# Mutating a minibinder against a Rhododendron E3 ubiquitin transferase

The target was a RING-type E3 ubiquitin transferase from Rhododendron, possibly just one domain of it. The site was a largely nonpolar surface of loops, strands and helices, with several prolines and a few charged residues.

Target sequence: MCANDNTEEAADPEPEIELVVAPVGAGPAVEVGLNPNVIDLFPLLPFMIDGPVGFGGSECQICLEQFVDGENVRILPTCRHIFHDHCIKTWLASRTECAVCRHEYLGWEAEMVPPDAP

Starting binder, 81 residues: SLEEEAEELAEEFGSLSLEELGERFVELMARHSGPRHREFWRAMFDHAKKFWKGMSERQAERHFRMALRMAMDIVLAARAQ

In silico complex, binder last:
Amino acid sequence: MCANDNTEEAADPEPEIELVVAPVGAGPAVEVGLNPNVIDLFPLLPFMIDGPVGFGGSECQICLEQFVDGENVRILPTCRHIFHDHCIKTWLASRTECAVCRHEYLGWEAEMVPPDAP
Amino acid sequence: SLEEEAEELAEEFGSLSLEELGERFVELMARHSGPRHREFWRAMFDHAKKFWKGMSERQAERHFRMALRMAMDIVLAARAQ
């Protein structure tokens, strides 16, 4: 017998939430975002239409607006997806994963953020 | 190769001034991605560099090496297209 939820709630609001087995221990990471100081370490670069980062489309997948040539965009270092700076900062304020591919960034800073940097 | 040149540059982190390191980084990456991308690579180096003033040399070198790895991956991914 499952420890908490009954099976009758599986179809209502969001099935994946039911698969979160316990609220205790390693609670869901989606309500705790990345440290803003970690996000600042992700490159902030001018968007270039012919830039070296290959894009299928030239739009931010969070707000669905096209990038303007020369505007600052934030690139996530492992998956290399790009976003408007404020869009990704808002997204990562309560989430820890890329908005496109869901690559996990919690803990990424273990190799990058110095422990005692100002 | 790009990877060998990048490792040689990373080994010189503590030996080069930041100005020289940046020029070497931009030249290396532009040789492999195209000269029209110099501004992009300069922006990437300048972004990373601004965090190093508050770091130890070892921490800054670690950060530079990760930025360099990301830059290499960008070029390699573009070539695979």

On binder helix 3, H37 hydrogen-bonded to the backbone of target D50, while F40, W41, A43 and M44 covered target L45, P46, M48, P52 and V53. Binder H47 and F51 lay along target D40 to L44. On helix 4, binder H63 and M66 met target M112, binder M70 met target P43 and P77, and binder I74 met target P52, V53 and R80.

All structures and binding outcomes were computed by scoring modelled interfaces, not measured.

## 1. F51->N and H63->F

Binder mutations F51->N and H63->F left predicted affinity about level with the start. Position 51 kept target L41 but lost D40, and position 63 traded target M112 for L41 and V113. Binder S56 and Q59 gained hydrogen bonds to target D116 and the P114 backbone, respectively. Gains and losses may have cancelled, and the start remained the incumbent.

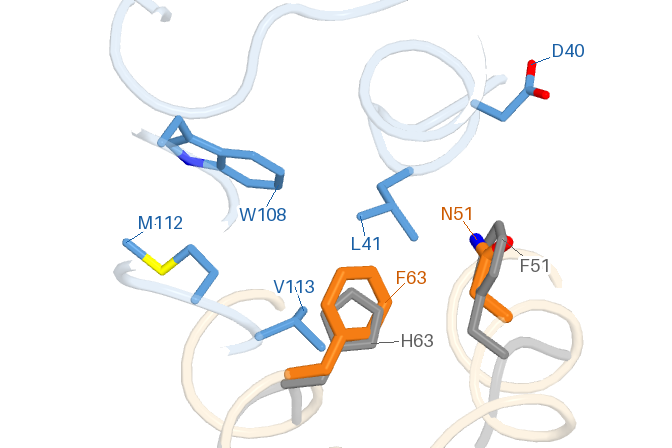
H63->F and F51->N near target D40, L41, M112 and V113, with old side chains gray, new ones orange and target residues blue. Throughout, dashed lines are the polar contacts of just the one model drawn; the text follows the consensus of the predictions, so the two can differ.

## 2. H37->Y and M66->F

The variant with H37->Y and M66->F was predicted to bind worse. Tyrosine retained histidine's contacts and added target M48, while phenylalanine reached target P77 and W108 as well as M112. The wider contacts did not explain the decline.

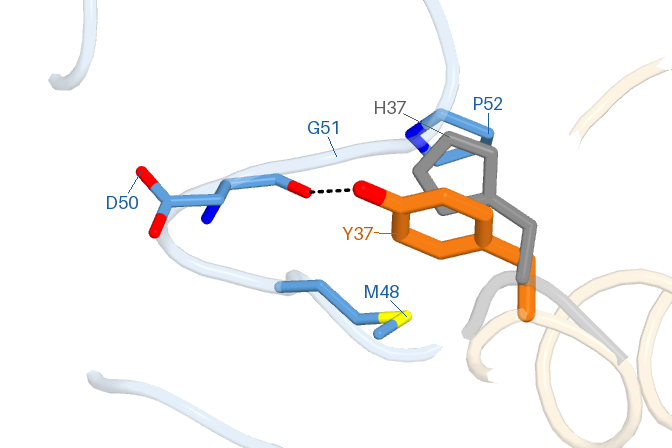
H37->Y beside target M48, D50, G51 and P52.

## 3. H37->Y

Alone, H37->Y was inferior by the score. Tyrosine still bonded to the target D50 backbone, rested against G51 and P52, and added M48; binder F40 also gained target P46. Histidine's smaller ring may simply fit this target loop better.

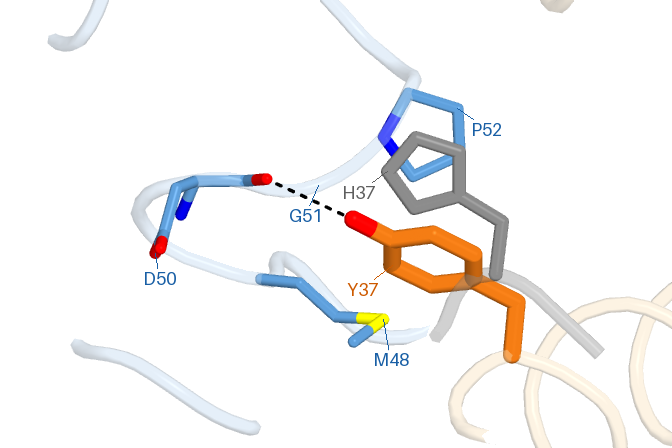
H37->Y with target M48, D50, G51 and P52.

## 4. I74->Q

With I74->Q, predicted affinity fell sharply. Isoleucine had spanned target P52, V53 and R80, whereas glutamine held only V53. A polar amide was probably a poor substitute for a branched hydrocarbon against proline and valine.

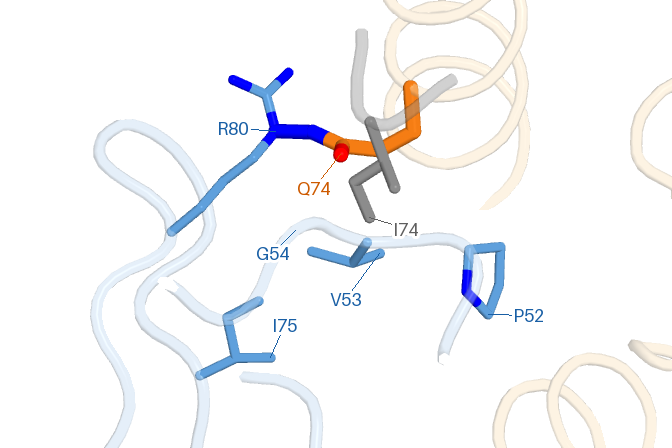
I74->Q among target P52, V53, I75 and R80.

## 5. G14->P

G14->P made no appreciable difference by the score and was not kept. Neither residue had a steady target contact from this binder loop.

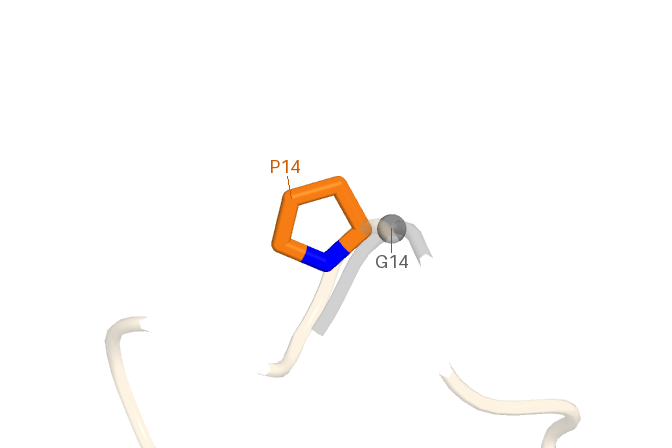
G14->P, with no target residue close enough to draw.

## 6. F51->L and D73->G

The variant combining F51->L and D73->G was predicted to bind better and became the incumbent. Leucine stayed on target L41 but eased away from D40. Position 73, on helix 4, grazed target R80 before and after.

Binder H47 exchanged its hydrogen bonds to the backbone of target D40 and F42 for one to that of L44. Binder H63 gained a bond to the target L41 backbone, and binder M66 reached target P77. Smaller side chains may have let the helices settle differently, but neither mutation could be credited alone.

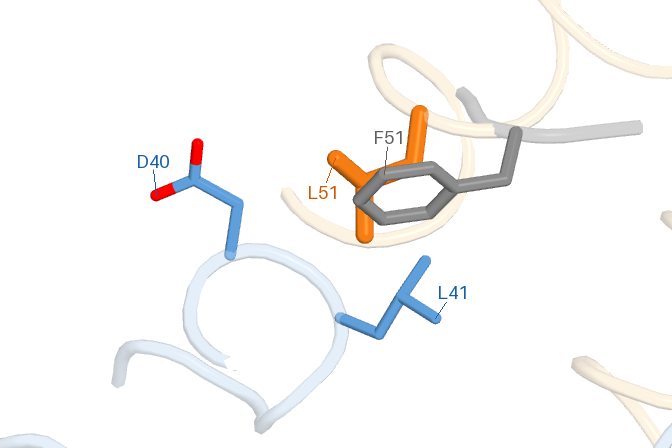
F51->L beside target D40 and L41.

## 7. A67->I

Predicted affinity rose with A67->I, which joined the incumbent. On helix 4, alanine had made no lasting contact, whereas isoleucine brushed target P43. Binder I74 also picked up packing against target R80, a contact seen in the starting design too. The larger nonpolar side chain may have filled space or steadied the helix.

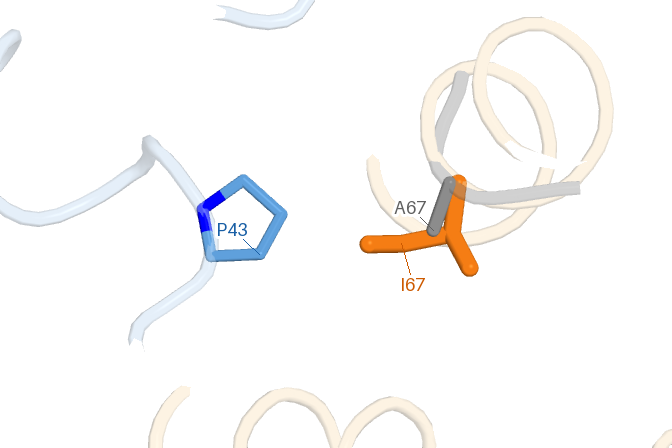
A67->I near target P43.

## 8. H37->Y

Placed in the updated incumbent, H37->Y was far inferior by the score. The variant could not be positioned reliably on the target, so the fate of histidine's contacts with target D50, G51 and P52 was uncertain.

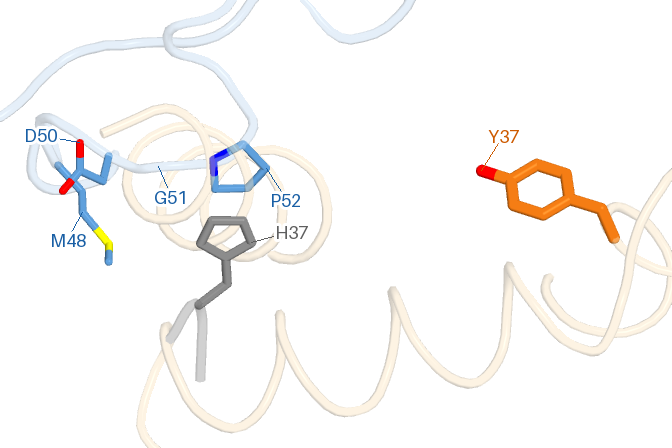
H37->Y, with the variant laid onto the earlier design's pose, beside target M48, D50, G51 and P52.

## 9. M55->F and M66->A

M55->F with M66->A was predicted to bind much worse. From a binder loop, F55 firmed up a faint contact with target L41 and added V113. Binder A66 kept target M112 but lost P77 and W108. Shortening the side chain over that hydrophobic patch was a plausible cause, though not an isolated one.

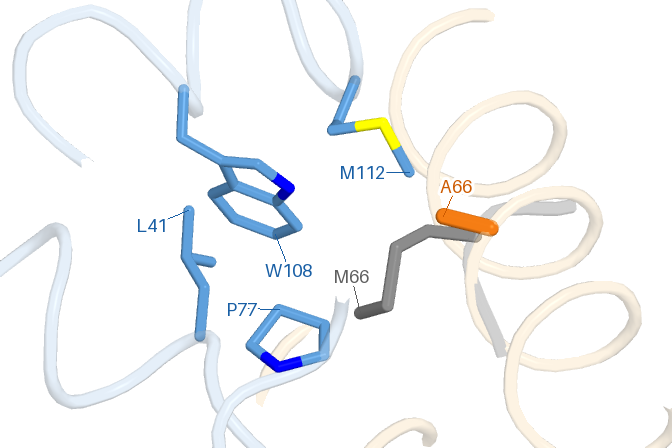
M66->A facing target L41, P77, W108 and M112.

## 10. H37->Y and G73->D

Predicted affinity fell steeply under H37->Y and G73->D. Tyrosine again preserved histidine's contacts and added target M48. In the incumbent, the backbone of binder G73 hydrogen-bonded to target R80; aspartate leaned against that arginine instead. Because H37->Y alone had cost heavily, the reversion's effect was unresolved.

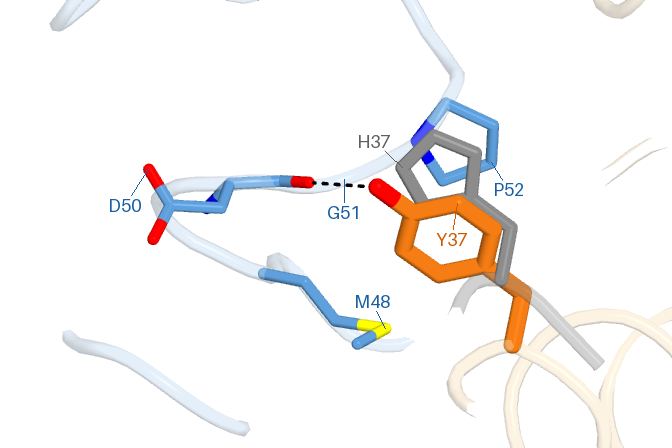
H37->Y against target M48, D50, G51 and P52.

## 11. M66->P

M66->P was inferior to the incumbent by the score. Proline retained target W108 but lost P77 and M112. It lacks both methionine's reach and a backbone NH, so it probably thinned the packing and may have strained helix 4.

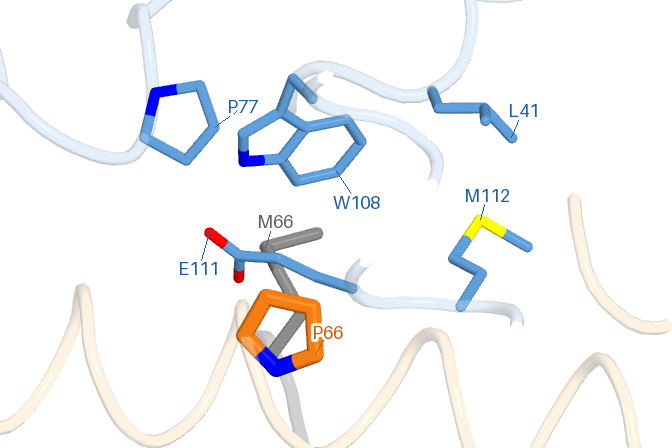
M66->P near target P77, W108 and M112.

## 12. H37->Y and A78->M

Pairing H37->Y with A78->M gave a variant predicted to bind far worse. The binder shifted on the target, and position 37 lost its hold on target D50, G51 and P52. Position 78, on helix 4, had no consistent contact as either residue. The tyrosine could have accounted for the decline by itself.

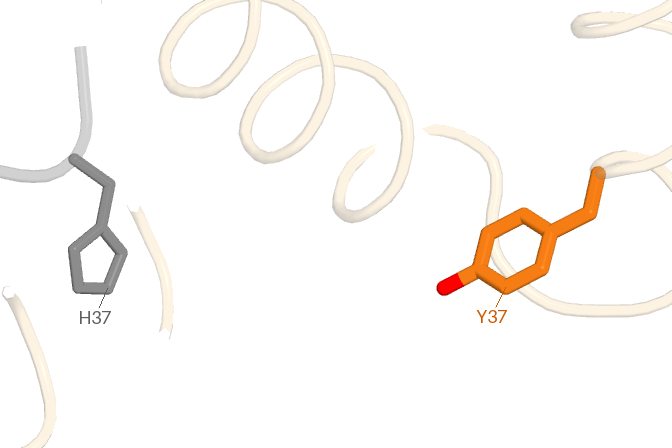
H37->Y, with the old binder laid onto the new pose and no target residue close enough to draw.

## 13. M55->F and H63->F

With M55->F and H63->F, predicted affinity fell. Both phenylalanines lay against target L41 and V113, but position 63 lost target M112 and its hydrogen bond to the L41 backbone. That bond had been absent when H63->F was tolerated in variant 1, which might explain the difference, although the partner mutations also differed.

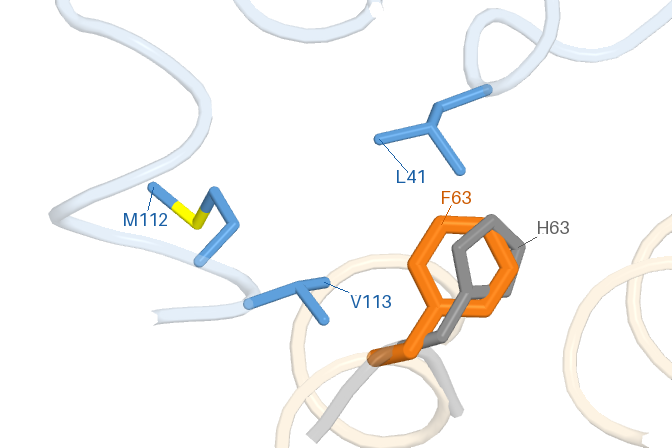
H63->F beside target L41, M112 and V113.

## 14. R58->F

R58->F was predicted to bind about as well as the incumbent, which stayed. Arginine had no stable contact from this helix 4 position, while phenylalanine met target P114. Aromatic rings often pair well with proline, but this contact brought no evident benefit.

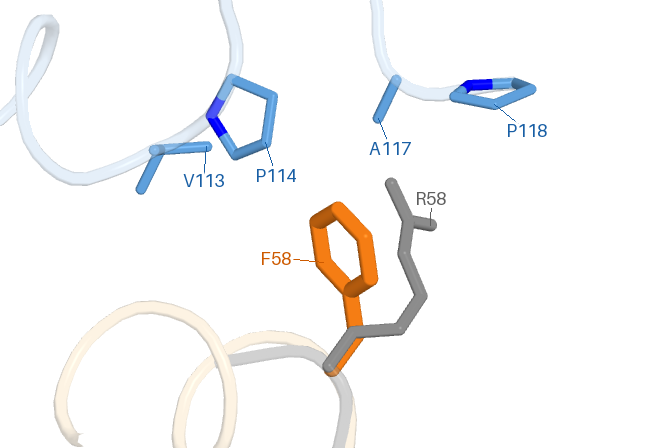
R58->F near target V113, P114, A117 and P118.

## 15. L51->P

The L51->P variant was predicted to bind worse. Leucine had only skimmed target D40 and L41 in the incumbent. Proline sat against L41, but binder I74 lost target R80, suggesting that a distortion of helix 3 may have spread across the interface.

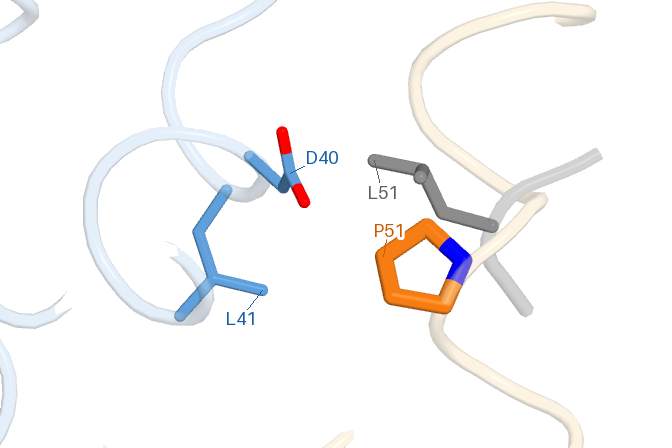
L51->P next to target D40 and L41.

## 16. R36->L and L51->K

Together, R36->L and L51->K were inferior by the score. On binder helix 3, R36 had lightly contacted target M48 and D50, and leucine kept only the touch on M48. Binder K51 met target D40 but left L41. Either removing a positive charge near target D50 or putting one near nonpolar L41 could have been responsible.

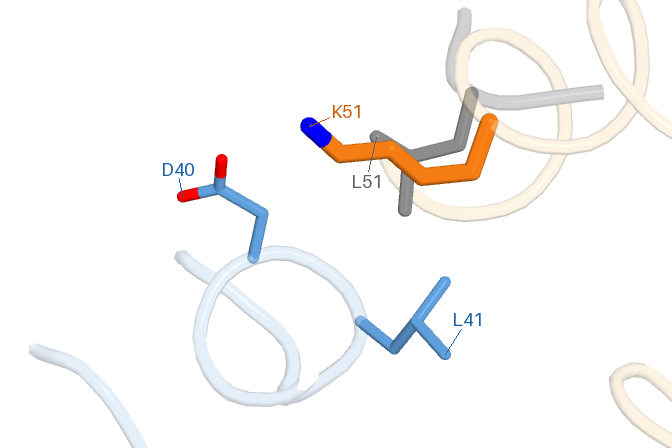
L51->K beside target D40 and L41.

## 17. M55->A and Q59->R

Predicted affinity fell a long way with M55->A and Q59->R. Alanine gave up a slight contact with target L41, and arginine just reached target V113, where the incumbent's glutamine had no steady partner. Although binder M44 gained target P43, binder H63 lost its bond to the target L41 backbone, and binder M66 and M70 lost target P77 and I75, respectively. Helix 4 seemed to have loosened, through either mutation or both.

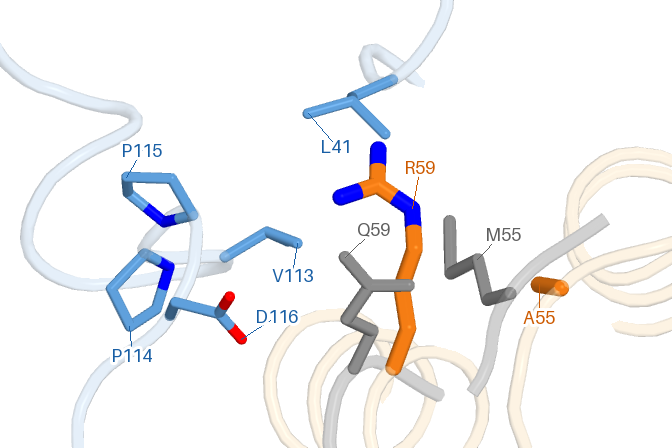
Q59->R and M55->A near target L41, V113, P114 and D116.

## The final design

The best design was variant 7, carrying F51->L, A67->I and D73->G. It was predicted to bind far better than the start, with a confidently modelled interface.

Final sequence: SLEEEAEELAEEFGSLSLEELGERFVELMARHSGPRHREFWRAMFDHAKKLWKGMSERQAERHFRMILRMAMGIVLAARAQ

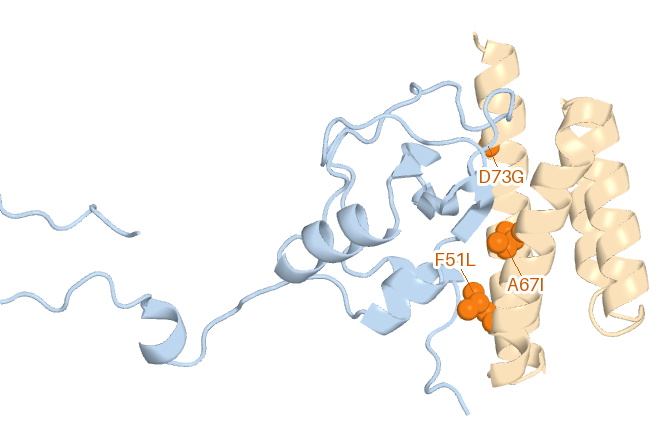
The final complex, with the target pale blue, the binder pale orange and side chains that differ from the start as orange spheres.

## What this target wants from a binder

The predictions favored two helices presenting nonpolar side chains, with histidines bonding to the target's backbone: binder H37 to target D50, binder H47 to target L44, and binder H63 to target L41. Binder F40, W41, A43 and M44 covered target L45, P46, P52 and V53, and binder M70 bridged target P43, I75, P77 and R80, though these positions and H47 were never varied.

On helix 4, the models favored a long, flexible M66 over target P77, W108 and M112, a branched, nonpolar I74 against target P52 and V53, and isoleucine over alanine at 67, near target P43. Binder L51 and G73 were favored as a pair.

The predictions argued against tyrosine at binder position 37, glutamine at 74, and proline at helical positions 51 and 66. Extra aromatic contacts did not in themselves raise predicted affinity.